The binder covered a broad surface of a peptidyl-prolyl cis-trans isomerase from Alphaproteobacteria. That surface ran from a group of strands bearing valine, leucine and methionine side chains to neighboring loops with a mix of aromatic, polar and proline residues.

Target sequence: MGAASLKPTPKQIGFLMTEVKTGDTVQIHYTGTLTDGSTFDSSEGRDPLEFTVGSGQIIPGLDKAMTGMSVGEKKTVAIPADEAYGQRQDEALQAVPREQIPADIPLDIGTQLQVQTPNGQVMPVTVAEVSEEQVTLDANHPLAGKDLNFDIELVDIKAA

Starting minibinder, 63 residues: QFLTYRYIPPDDPREWFRLFEEFYGQALRRAREAGDPGQVAEMFAQLFIEMLEWKAEQDRAAQ

Here is the predicted structure of the unmutated complex.
Amino acid sequence: MGAASLKPTPKQIGFLMTEVKTGDTVQIHYTGTLTDGSTFDSSEGRDPLEFTVGSGQIIPGLDKAMTGMSVGEKKTVAIPADEAYGQRQDEALQAVPREQIPADIPLDIGTQLQVQTPNGQVMPVTVAEVSEEQVTLDANHPLAGKDLNFDIELVDIKAA
Amino acid sequence: QFLTYRYIPPDDPREWFRLFEEFYGQALRRAREAGDPGQVAEMFAQLFIEMLEWKAEQDRAAQ
């Protein structure tokens, strides 16, 4: 009964050595902030976010940060735009005739609306410019072009 | 055949965010199928352009 006889039980070893790997389904709590400190999204007061690491379900920078985390670990990560929602795309700004937009929709810059086809495809857009004849609609993700900060806490690992 | 526009009032931020989450999920799936999940912003733009091109084709067919 040397020192080796004091080995942890298999459950205890699994807990101490369990770290996130690609293919694991995880649950996290998070708070996302912009570089000016403003919060753009948070799981606080809600169920944890669940996703499979490496599946492309979340932005790449956050996905990369998961590998090696243990349950209960907290981490702050800075994610550049290219690993988050990407850069803004000029082609996502499109002018439409002003008469195409119902008169009861306010056309202030920043007005949020959706565009829907008859077959049910829906796209959220924001008013970017307004003229007498045209309205420019912006279909970029609101976080496109922005560097992000995330405070994350690993809540659970559901190993593959 | 029409594009329909619907106002999202600022006092309903959950609906606006839900729409982006749904549409982001579509863009992510397309980027993943193309083998490059880092192209989500380009897929956003492409989906919007496809919608507008569909509308333009409908307008020409109605003439």

Nothing here was measured in an experiment; both the structures and the binding effects are computational predictions. Each candidate was made from, and compared with, the best design so far, called the template.

## Candidate 1: Y5F and L19V

Predicted binding was reduced by Y5F in the binder's strand together with L19V in its first helix. One substitution removed a hydroxyl and the other shortened a hydrophobic side chain. Neither the start nor this candidate could be placed reliably on the target, so no contact could explain the drop.

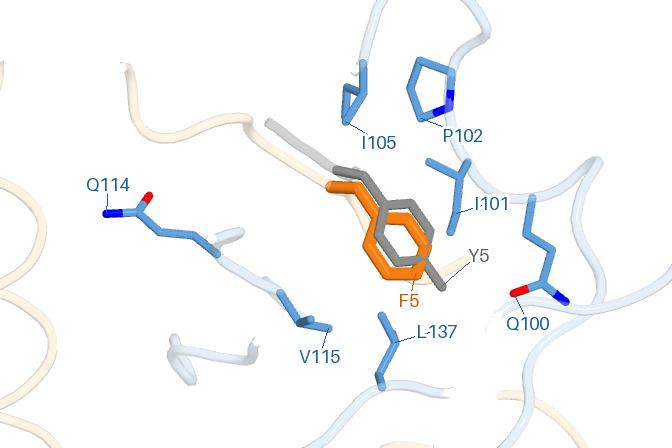
Y5F is shown with the old side chain in gray, the new one in orange, and target residues including Q100, I101 and P102 in blue. Throughout, dashed lines are the polar contacts of just the one model drawn; some don't hold up in repeat predictions, and the text doesn't count them.

## Candidate 2: R6I and L47F

Pairing R6I in the strand with L47F in the second helix was computed to be unfavorable. The binder gave up a positive charge and gained an aromatic ring, but its position on the target remained uncertain, as did the cause.

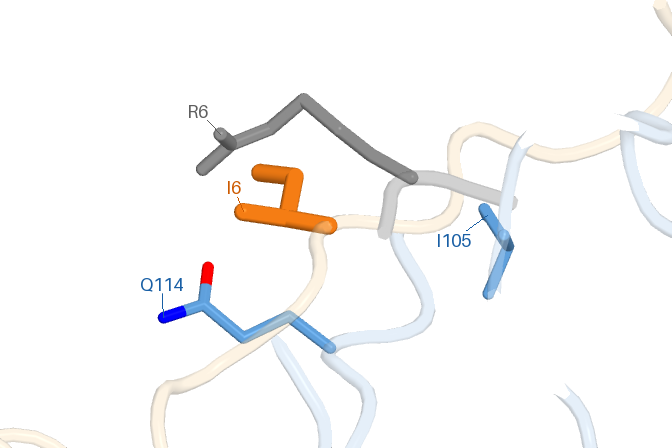
R6I is shown beside target I105 and Q114.

## Candidate 3: R14E and F48I

With R14E in the first helix and F48I in the second, computed binding went down. Without a dependable model of the complex, neither the charge reversal nor the loss of the ring could be singled out.

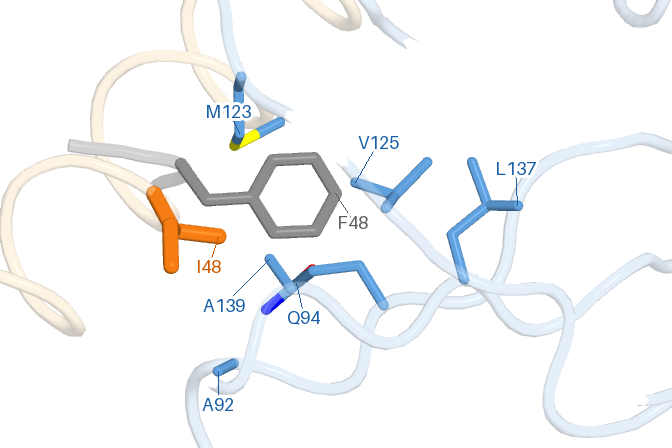
F48I is shown near target Q94, M123, V125 and L137.

## Candidate 4: F23W and F48L

F23W and F48L together were predicted to diminish binding. They enlarged a ring in the first helix and removed one from the second. Once more no clear binding mode emerged, and the start remained the template.

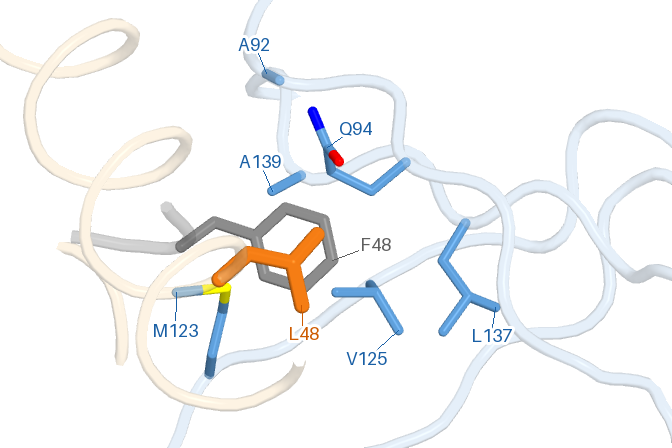
F48L is shown near target Q94, M123, V125 and L137.

## Candidate 5: L3H and F44E

L3H in the binder's opening loop and F44E in its second helix reduced predicted binding. Both swapped hydrophobic side chains for polar ones, though the complex was too uncertain to show whether any packing was lost.

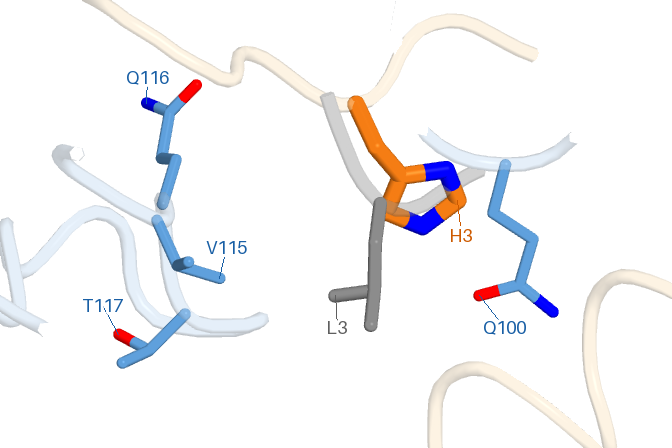
L3H is shown with target V115, Q116 and T117.

## Candidate 6: W16F and L47M

Computed binding went up sharply with W16F and L47M, and this candidate became the template. For the first time, the binder took a well-defined position on the target. Its F16, in the first helix, lay against target Q112, P124, V125 and P142, while its M47 only grazed target Q121 and M123.

A phenyl ring may have fitted that proline- and valine-lined patch more easily than the bulkier indole of tryptophan. The contacts made W16F the likelier contributor, but neither substitution was tried alone.

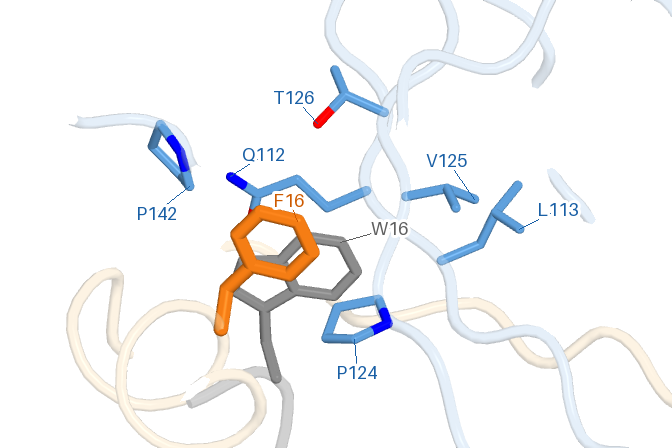
W16F is shown among target Q112, P124, V125 and P142.

## Candidate 7: F20S and K55D

F20S with K55D was predicted to boost binding greatly, and both were carried forward. In the first helix, binder F20 had pressed against target P124, N140, H141 and P142, whereas serine touched only H141 and P142. Binder position 55, in the second helix, just brushed target Q100 before and after.

Elsewhere, binder E21 gained a hydrogen bond to target Y85 and no longer sat near the like charge of target D41. Binder Q1 also gained a hydrogen bond, to the backbone of target Q100. Plausibly the large ring had kept the helix from settling, although a contribution from K55D could not be excluded.

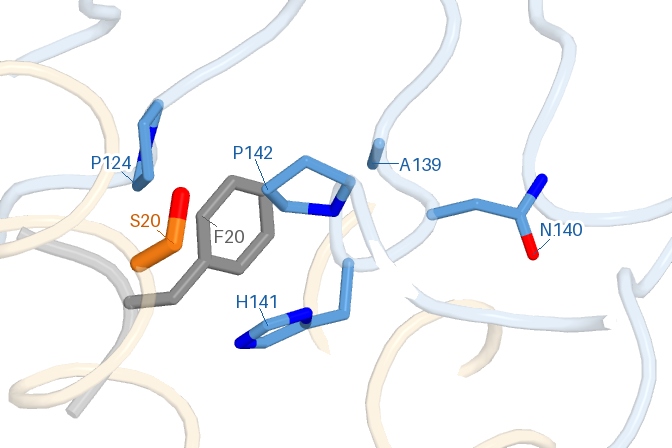
F20S is shown with target P124, N140, H141 and P142.

## Candidate 8: F17Y and F23L

Predicted binding was essentially unchanged by F17Y and F23L, both in the first helix, so the template stayed. Binder Y17 kept the ring's contacts with target F40, D41 and L143, reached H141 and formed a hydrogen bond to Y85. Binder L23 held on to target M123 but lost P124. The new hydrogen bond brought no evident gain, perhaps because a hydroxyl must give up water to enter an interface.

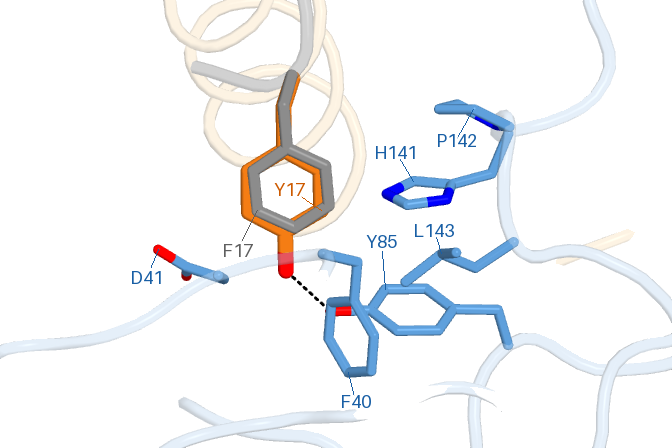
F17Y is shown with target F40, D41, Y85 and L143.

## Candidate 9: E21M and A45K

E21M combined with A45K was computed to be strongly unfavorable. In the template's first helix, E21 formed hydrogen bonds to target Y85 and H141; methionine still touched Y85 but made neither bond. In the second helix, binder K45 retained alanine's contacts with target E91 and A92 and added Q89. The missing hydrogen bonds were the more obvious suspect, though this pair could not settle the matter.

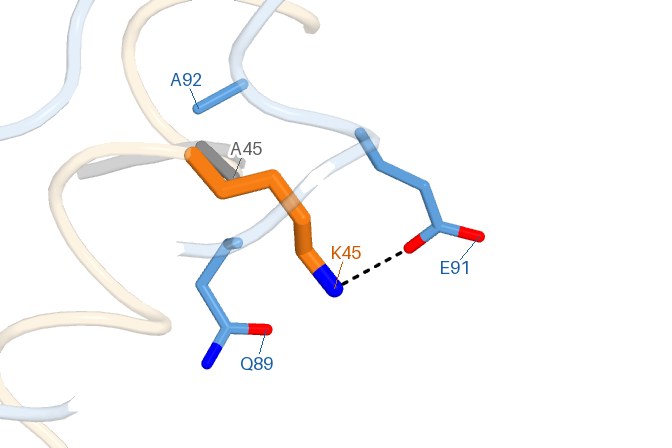
A45K is shown beside target Q89, E91 and A92.

## Candidate 10: E21I

E21I on its own greatly reduced predicted binding. Like methionine, isoleucine stayed against target Y85 while losing the hydrogen bonds to Y85 and H141. The bond from binder Y5 to target Q100 disappeared too. Both replacements suggested that this site needed the carboxylate as a partner for the target's hydroxyl and imidazole, a job that hydrophobic contact could not do.

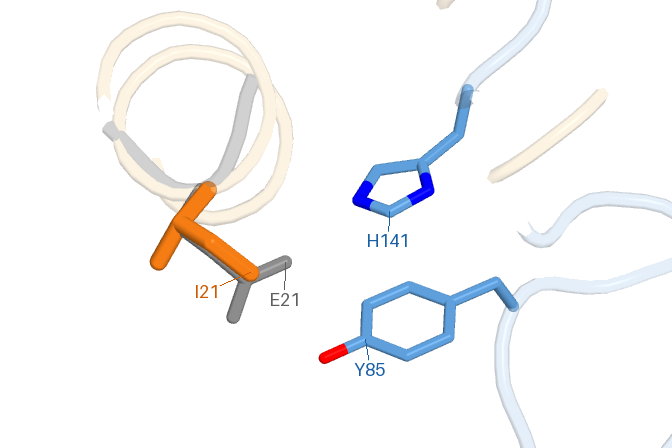
E21I is shown with target Y85 and H141.

## Candidate 11: F44M

Predicted binding was improved by F44M, which joined the template. Both side chains rested against target H141 from the second helix. The other changes offered no explanation: binder A41 lost contact with target G86, and binder R14 came near the like charge of target R46. Flexible methionine may simply have conformed to the histidine better than a rigid ring.

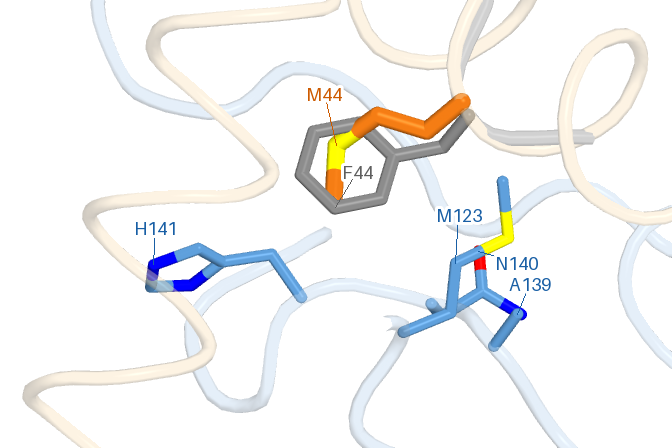
F44M is shown near target M123, A139, N140 and H141.

## Candidate 12: L28S and I49S

L28S and I49S left computed binding about level and were not kept. In the first helix, binder position 28 traded packing against target G56 and Q57 for a hydrogen bond to the G56 backbone. In the second, I49 had contacted target E91 and Q94, whereas serine scarcely reached Q94. Hydrophobic bulk may have counted for little against these polar patches, or the new bond may have offset the losses.

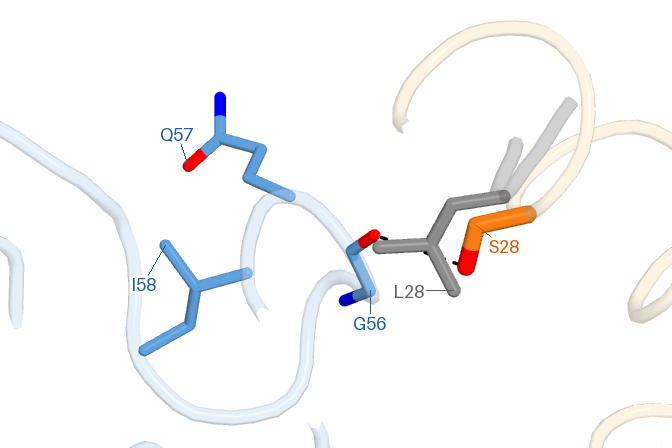
L28S is shown beside target G56, Q57 and I58.

## Candidate 13: A45L and F48Y

Computed binding went down with A45L and F48Y, both in the second helix. Leucine met target E91 and A92, just as alanine had. Binder F48 had occupied a largely hydrophobic site formed by target Q94, M123, V125, L137 and A139, and tyrosine lost the L137 contact. Binder Q1 also lost its hydrogen bond to target Q100.

A hydroxyl may have been unwelcome in such nonpolar surroundings. A preference for phenylalanine would also fit the F48I and F48L candidates, although each replacement came with a second substitution.

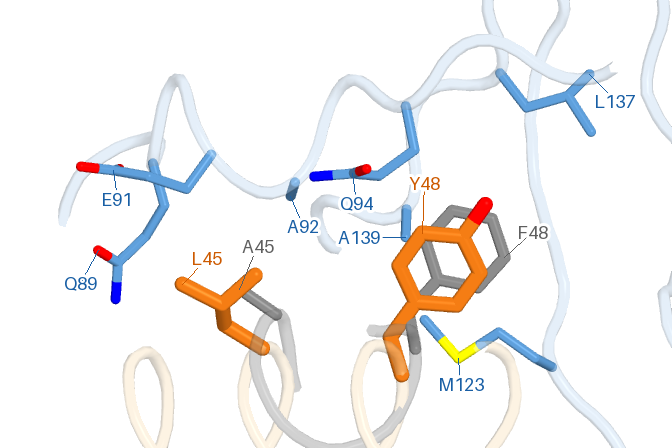
F48Y and A45L are shown with target E91, A92, Q94, M123 and L137.

## Candidate 14: S20L

S20L was predicted to diminish binding. Serine touched only target P142 in this template, and leucine added P124 and H141. Meanwhile, binder F16 lost target P142 and binder F17 lost target F40. As with the earlier phenylalanine, a larger residue here seemed to gain contacts at its neighbors' expense, so touching more of the target did not amount to a better fit.

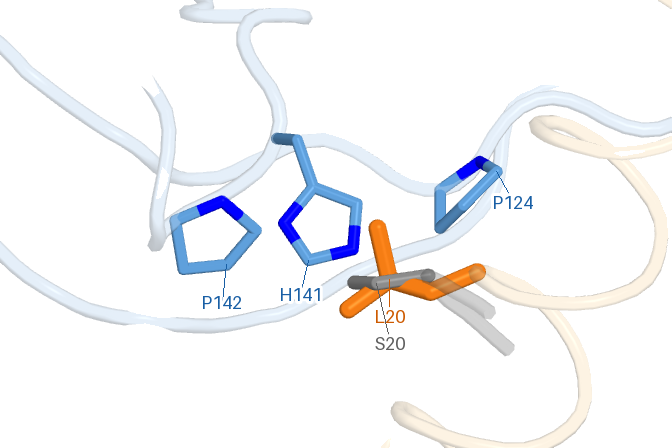
S20L is shown with target P124, H141 and P142.

## Candidate 15: F16Y and R32P

With F16Y and R32P in the first helix, predicted binding was about the same, and the template stood. Binder Y16 preserved the ring's packing and added a hydrogen bond to the backbone of target V125. Binder R32 had bonded to the backbone of target S55 and touched G56, while proline made no lasting contact. A gain and a loss may have canceled, or both may have been minor.

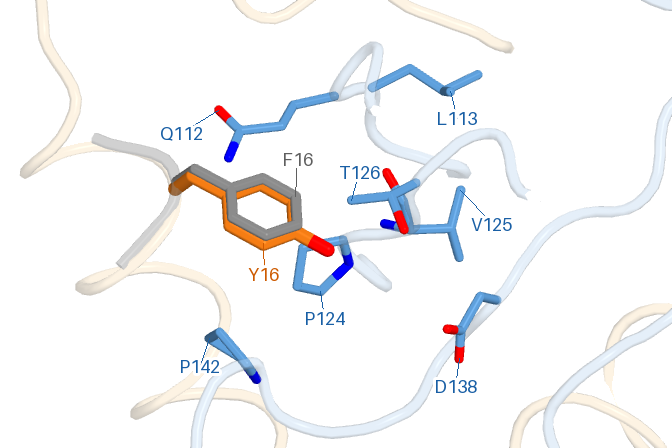
F16Y is shown among target Q112, P124, V125, T126 and P142.

## Candidate 16: L3Y and F17H

The combination of L3Y and F17H was computed to be unfavorable. Binder Y3 touched target V115 and T117, as leucine had. Binder H17 formed a hydrogen bond to target D41 but gave up the packing against F40, H141 and L143. Since tyrosine had kept such packing and was tolerated, the smaller, more polar ring was the likelier cause, though L3Y could have contributed.

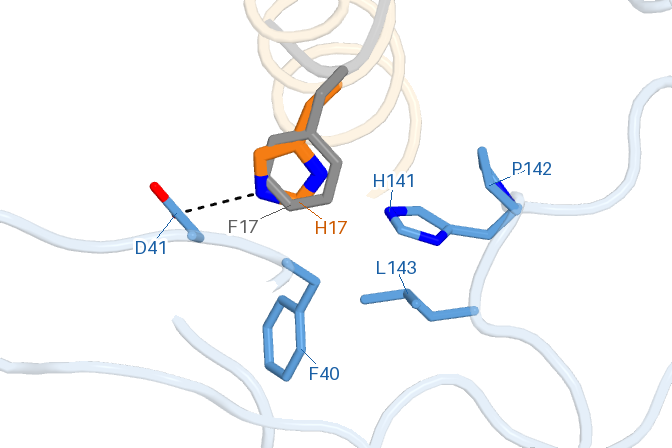
F17H is shown with target F40, D41, H141 and L143.

## Candidate 17: F23L

F23L alone left predicted binding effectively unchanged and was not adopted. Leucine lay against target M123 and P124, as phenylalanine had. Consistent with candidate 8, this patch appeared to accept a hydrophobic side chain without requiring a ring.

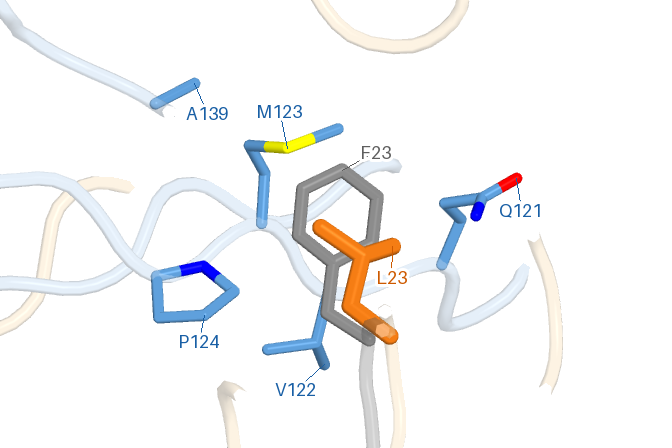
F23L is shown beside target M123 and P124.

## The best design and what the target favored

Candidate 11 was the best overall. It carried W16F, F20S, F44M, L47M and K55D, and its predicted binding was greatly improved over the start.

Final sequence: QFLTYRYIPPDDPREFFRLSEEFYGQALRRAREAGDPGQVAEMMAQMFIEMLEWDAEQDRAAQ

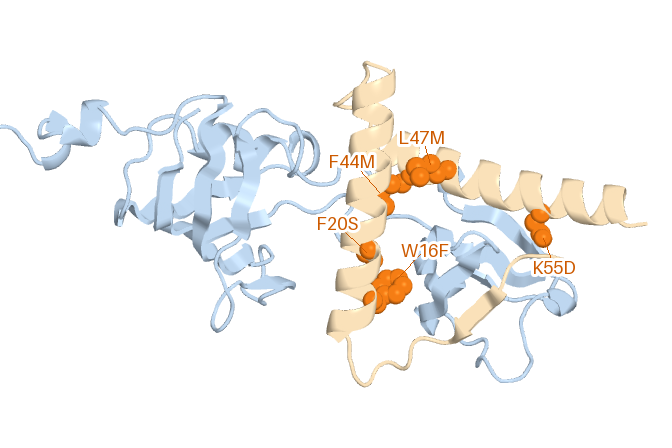
The final complex is shown with the target in pale blue, the binder in pale orange, and side chains that differ from the start as orange spheres.

In the model, binder T4, R6 and I8 paired backbone to backbone with target Q116, Q114 and Q112, respectively. Binder L3, Y5 and Y7 added side-chain packing alongside, with Y5 also forming a hydrogen bond to target Q100. The two helices covered the rest of the site.

On the binder's first helix, the predictions favored phenylalanine or tyrosine at 16 and 17, a small residue such as serine at 20, and above all glutamate at 21 to bond with target Y85 and H141. On the second helix, they favored methionine over phenylalanine at 44 and, less certainly, phenylalanine at 48 for the hydrophobic site around target V125 and L137. Binder position 23 accepted leucine, and positions 28 and 49 jointly tolerated serine.

The clearest things to avoid in the binder were bulk at 20 and a hydrophobic residue at 21. Paired substitutions also argued against tryptophan at 16, histidine at 17 and replacing F48. Extra contacts or hydrogen bonds did not reliably raise computed binding, and the predictions favored side chains that left room for their neighbors to pack and bond.